# A nanobody against bacterial ribosomal protein bL21

The nanobody covered a patch of strands and loops on bL21, a protein of the bacterial large ribosomal subunit. The patch mixed exposed backbone, hydrophobic side chains and charged groups. Every structure and outcome here reflects a prediction model's view of the interface, and none came from an experiment.

Target: MSYAIIKTGGKQYRVRQGDRLRVEKLAGDVGAEISLDSVLALGGGADLKLGDGLGLVTAKILAHGRGRKIRIWKSKRRKGYEKRQGHRQSYTEIQITALPA

Starting nanobody: QVQLVESGGGSVQAGGSLRLSCAASGQTLSNYVVGWFRQAPGKEREGVAALYPSYGALYYADSVKGRFTVSLDNAKNTVYLQMNSLKPEDTALYYCAADKGGIDRPFDYSEYAYWGQGTQVTVSA

Predicted structure:
């Protein structure tokens, strides 16, 4: 089963065709196809391939969103100190449509 | 302030290839979103390809997928648009554009602050 190691948003992911995953926010509307060029490794074949020029991983944007608020609830536990809304981590959900050949 | 200069345009027969260059000065393009746009006579400027070096994402218009490739050479601070299998419909003035982050729609030209002067591509039947 072929897989790729990709890097985006400062994080690495092991992906296969068809995988759905959340990554750091990417530009583009839902339904858009994107190509990811930071492919660190290709595996699942006869040899592990490393280095540059491994090709592109294509994906389709499924959704954009913000992570759930975590337990930063100072305003619920301590009155009067809601001076700023807690930042939710922005993410993009993608589905891998193709790996490099 | 980044300055952008396109080159590599010209005339070619259908089925041919050209490589456009967008050389940048003043700022390193790896910190910018870079887009290629084109405008044919009588048509609106449209996005062709975009590159987000910060997270390694490439975007292509449906009309050029599989034929055009965008890339960045960090050492030369230059973005390339390799155009293969050219068609007469690709005839246009091609522009590169750049902006530092915050572009949500890669092909929305109003989101880009910095533009080159453009380079003409003409594809004859």

Residues are numbered sequentially along each chain, without an antibody numbering scheme. At the start, the binder's CDR2 lay along target residues Ile34 to Asp37 and reached Thr8, Leu26 and Ala27. CDR3 met the target's Lys25 to Gly28 loop, and the binder's framework Lys65 paired with target Glu33. Each design was built on and compared with the incumbent, the best design so far.

## CDR2 and the surface around Ala27

A57Y + Y59N was predicted to be severely damaging. Binder Ala57 had only grazed target Ser35 and Leu36, while Tyr59 had rested against target Ala27 and Ile34 and hydrogen-bonded to the Ala27 backbone. The variant could not be placed reliably. Crowding at 57 and the loss of the ring at 59 were both plausible causes.

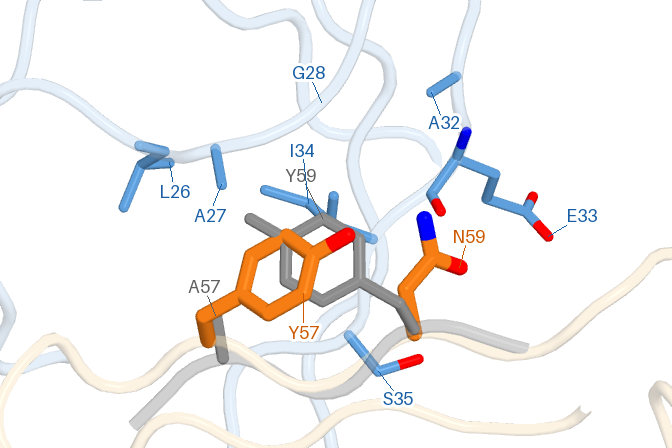
A57Y + Y59N laid onto the earlier pose near target Leu26, Ala27 and Ile34, with old side chains gray, new ones orange and target residues blue. Throughout, dashed lines are the polar contacts of just the one model drawn; the text counts only contacts that most of the models share.

L51S + Y59M also underperformed badly in silico and had no dependable binding mode. Binder Leu51 had made only marginal contact with target Asp37. Methionine kept position 59 hydrophobic but lacked the hydroxyl with which tyrosine can bond to a backbone.

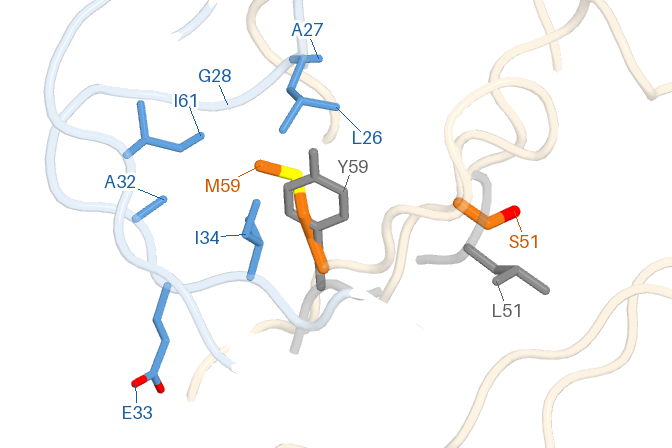
L51S + Y59M near target Ala27, Glu33 and Ile34.

Y55W + G56S was predicted to be tolerated, with no real gain, so it was not kept. Binder Tyr55 had touched target Leu26 and made hydrogen bonds to Thr8, through backbone, and to the main chain of Ala27. Trp55 kept the Thr8 bond and lay against Leu26 and Ala27, without the Ala27 bond. Ser56 preserved glycine's backbone pairing with target Asp37 and added contact with Ser38.

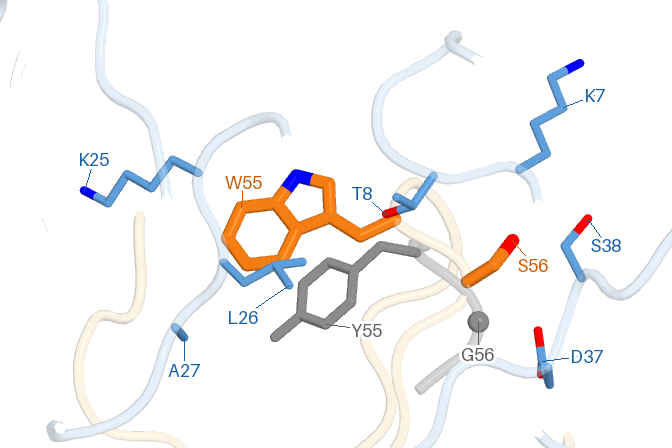
Y55W + G56S with target Thr8, Leu26, Ala27, Asp37 and Ser38.

L58D + Y59M was expected to hurt greatly. Binder Leu58 had paired backbones with target Ser35 and leaned on Ser35 and Leu56. No reliable complex emerged. Aspartate may have been repelled by nearby target Asp37, although Tyr59 had been removed too.

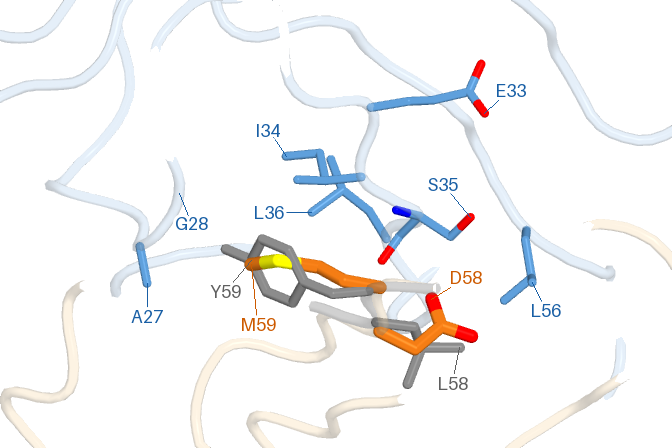
L58D + Y59M laid onto the earlier pose near target Ala27, Ile34, Ser35 and Leu56.

With L58I + P106S, the prediction was again of heavy damage, and the binder's position became uncertain. Isoleucine branches closer to the backbone than leucine, and serine removed the CDR3 proline ring that had rested on target Ala27. Either mutation could have been responsible.

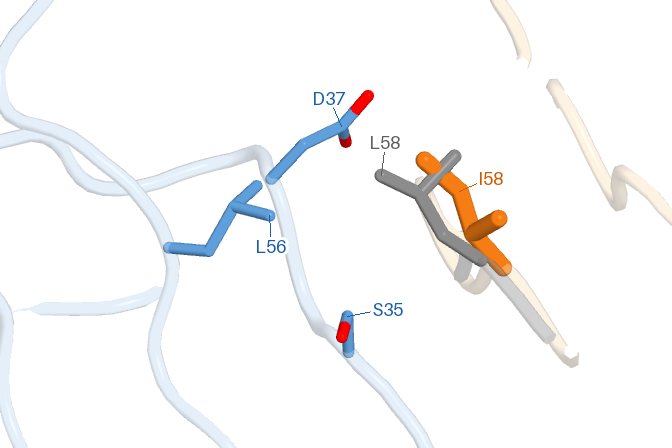
L58I beside target Ser35, Asp37 and Leu56.

Y55F + L58Q fell far below the incumbent in silico, without a trustworthy pose. Phenylalanine removed the hydroxyl at 55, and glutamine put a polar group where leucine had met target Leu56. Since Trp55 had managed without the Ala27 hydrogen bond, losing that bond seemed an incomplete explanation.

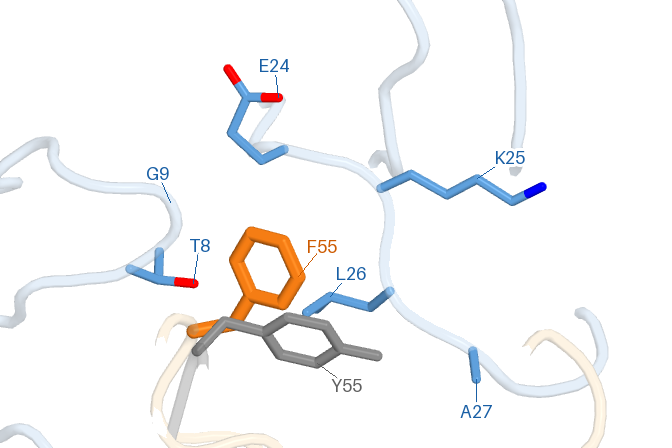
Y55F near target Thr8, Leu26 and Ala27.

Y52N + Y55F was predicted to be highly damaging. Binder Tyr52 had covered part of target Ala27, and the smaller, polar asparagine probably could not do the same. Both mutations altered partners of that alanine, and no convincing pose remained.

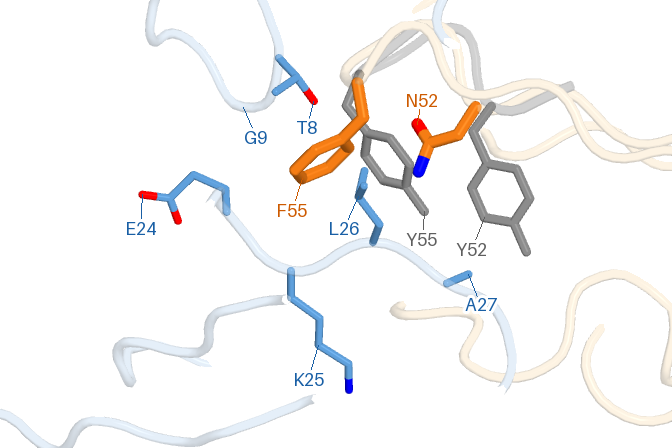
Y52N + Y55F around target Thr8, Leu26 and Ala27.

A large loss was also expected from Y55N + Y59S, for which the model settled on no clear complex. Short polar side chains replaced the rings that had met target Leu26, Ala27 and Ile34, presumably leaving that hydrophobic surface poorly covered.

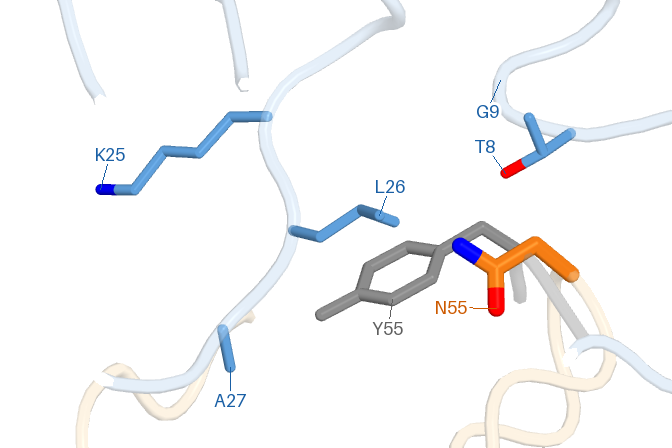
Y55N laid onto the earlier pose near target Thr8, Leu26 and Ala27.

Y55V + A57L underperformed by a wide margin in silico and could not be positioned with confidence. Valine may have been too short to replace tyrosine against target Leu26, or leucine too large for the space beside Ser35 and Leu36.

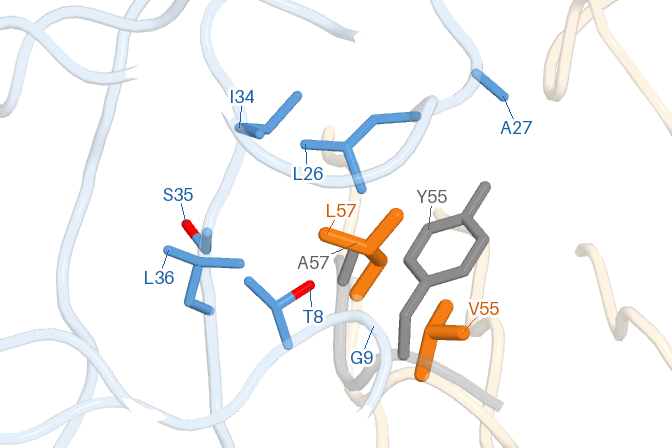
Y55V + A57L among target Thr8, Leu26, Ile34, Ser35 and Leu36.

## CDR3 and the Lys25 to Gly28 loop

I103V + D104T was predicted to be advantageous and became the incumbent. Binder Val103, like isoleucine before it, only brushed target Ala27. Thr104 kept aspartate's backbone hydrogen bond with target Gly28 but gave up its salt bridge to Lys25. The contacts did not explain the gain, though they suggested that this charge pair was dispensable.

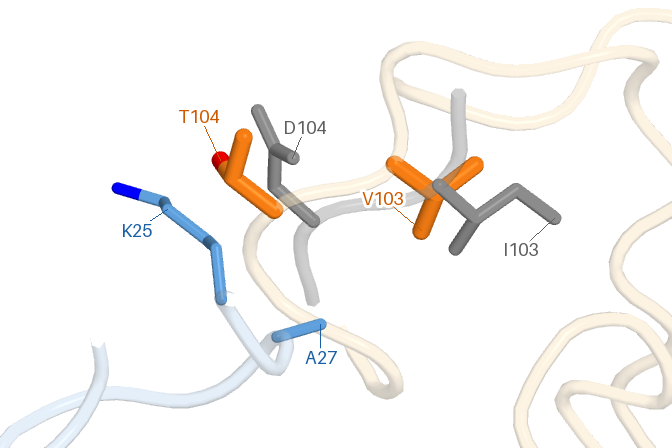
I103V + D104T beside target Lys25 and Ala27.

## CDR2 between Thr8 and the Ile34 to Ser38 stretch

G56S + A57V outperformed the incumbent in silico and was carried forward. Binder Ser56 again held the backbone bond with target Asp37 and reached Ser38. Where Ala57 had made little contact, Val57 nestled against target Leu26 and Ile34. A compact hydrophobic branch probably filled spare room there, although the two mutations were not tested apart.

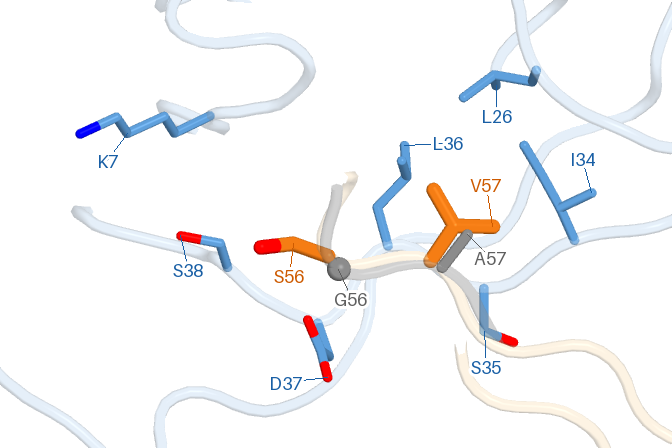
G56S + A57V with target Leu26, Ile34, Asp37 and Ser38.

Y55W + Y59L was expected to hurt severely and gave no reliable pose. By then binder Tyr55 retained its Thr8 bond and Leu26 contact but no longer bonded to target Ala27. Tryptophan had been tolerated earlier, so suspicion fell on Leu59, which could not reproduce tyrosine's hydrogen bond to Ala27.

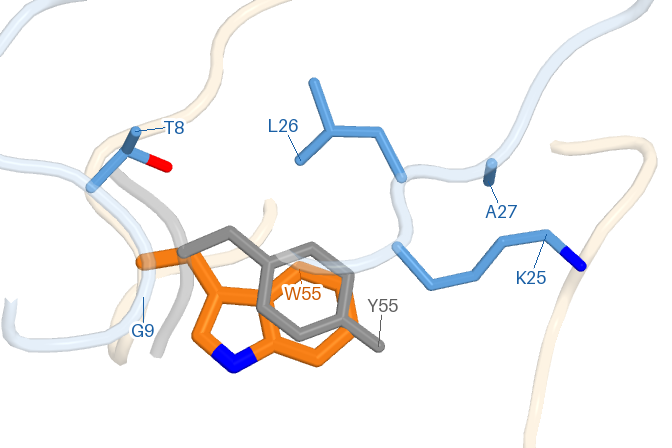
Y55W laid onto the earlier pose near target Thr8, Leu26 and Ala27.

For Y55I + V57Y, the predicted damage was large and the binding mode unresolved. A bulky ring replaced the valine fitted against target Leu26 and Ile34, while position 55 received a shorter, branched side chain. The result echoed Y55V + A57L and likewise left the cause open.

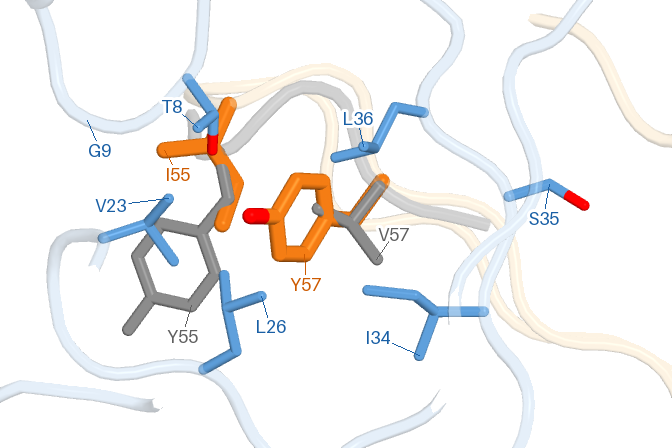
Y55I + V57Y laid onto the earlier pose near target Thr8, Leu26, Ile34 and Leu36.

Y52V + S56N underperformed in silico, though less drastically. Binder Asn56 kept serine's contacts with target Asp37 and Ser38 and added a hydrogen bond to the Lys7 backbone. Val52, however, lost tyrosine's contact with Ala27 and found no lasting replacement. That loss may have outweighed the new bond.

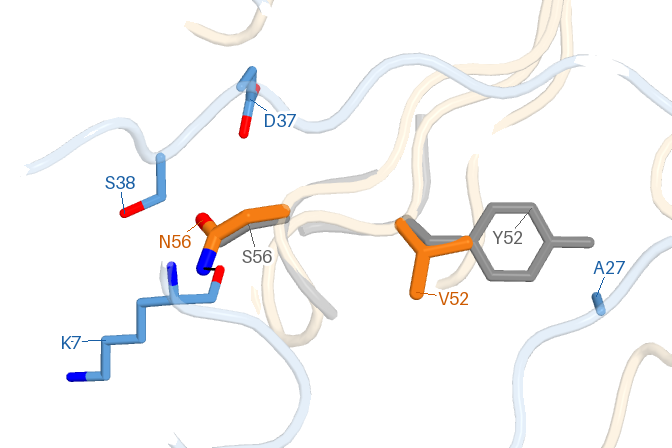
Y52V + S56N with target Lys7, Ala27, Asp37 and Ser38.

S56G + T104G was predicted to be damaging. Both glycines kept their backbone bonds, to target Asp37 and Gly28 respectively, but the contact with Ser38 disappeared. Glycine's flexibility may also have made the two loops costlier to hold in place.

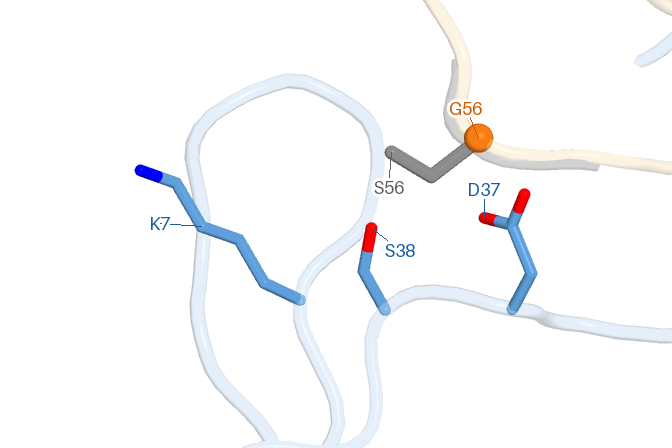
S56G near target Lys7, Asp37 and Ser38.

Y55M + L58R outperformed the incumbent by a wide margin in silico and replaced it. Binder Met55 kept the Thr8 bond and Leu26 contact and also touched target Gly9 and Glu24, perhaps because a flexible chain followed the surface more closely. Leu58 had by then been resting on target Asp37 and Leu56. Arg58 gave up Leu56, kept the Ser35 backbone pairing and formed a salt bridge with Asp37. Binder Val57 also gained contact with target Leu36. Both shape and charge may have contributed.

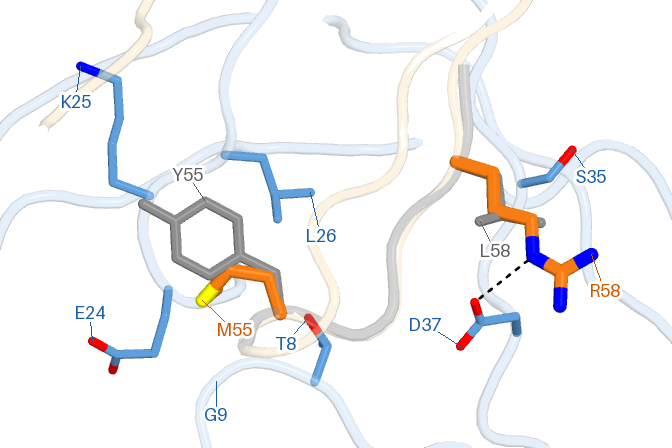
Y55M + L58R with target Gly9, Glu24, Leu26, Ser35 and Asp37.

Y52R + Y59L was expected to hurt greatly, and the model could no longer place the binder with confidence. Both tyrosines had lain against target Ala27. A charged arginine seemed a poor partner for its methyl group, and leucine could not supply the hydrogen bond from position 59.

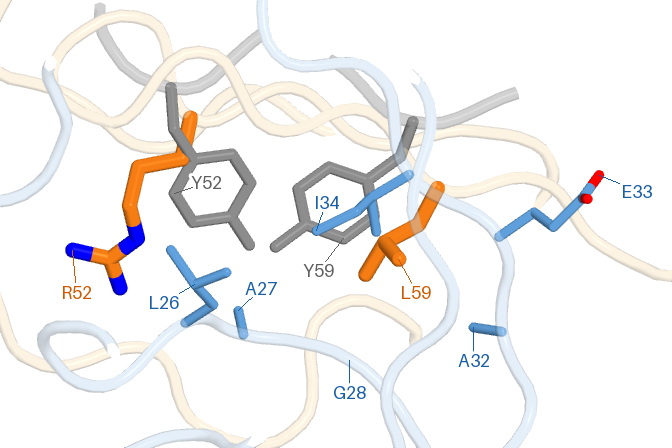
Y52R + Y59L near target Leu26, Ala27 and Ile34.

## The whole interface

The best design carried Y55M + G56S + A57V + L58R + I103V + D104T. It far outperformed the starting nanobody in silico, and its interface was predicted with confidence.

Final nanobody: QVQLVESGGGSVQAGGSLRLSCAASGQTLSNYVVGWFRQAPGKEREGVAALYPSMSVRYYADSVKGRFTVSLDNAKNTVYLQMNSLKPEDTALYYCAADKGGVTRPFDYSEYAYWGQGTQVTVSA

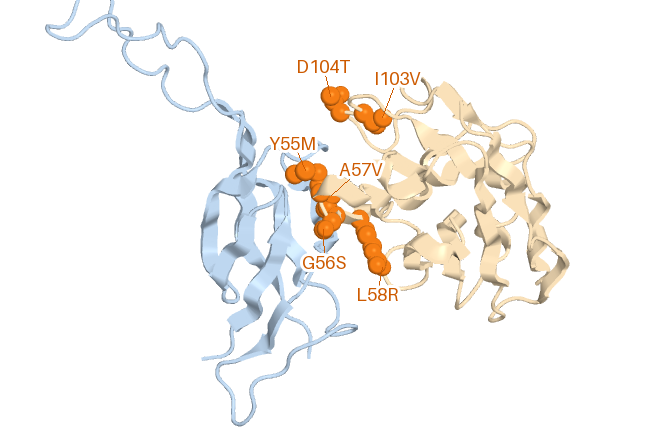
The final complex, with the target pale blue, the binder pale orange and side chains that differ from the start as orange spheres.

The predictions favored surrounding target Ala27 with the binder's Tyr52, Tyr59 and Pro106, with Tyr59 also meeting Ile34 and bonding to the Ala27 backbone. Every design that replaced one of these did worse, although each carried a second mutation. Backbone hydrogen bonds joined binder positions 55, 56, 58 and 104 to target Thr8, Asp37, Ser35 and Gly28 respectively.

Along CDR2, the predictions favored a long, flexible methionine at 55 against target Gly9, Glu24 and Leu26, serine at 56 beside Ser38, and a compact valine at 57 against Ile34 and Leu36. The target's acidic residues were met by positive side chains, Asp37 by Arg58 and Glu33 by Lys65, while neutral threonine sufficed at 104. On the evidence of paired mutations, the choices to avoid were short side chains or phenylalanine at 55, leucine or tyrosine at 57, aspartate, glutamine or isoleucine at 58, glycines at both 56 and 104, and above all the loss of Tyr59.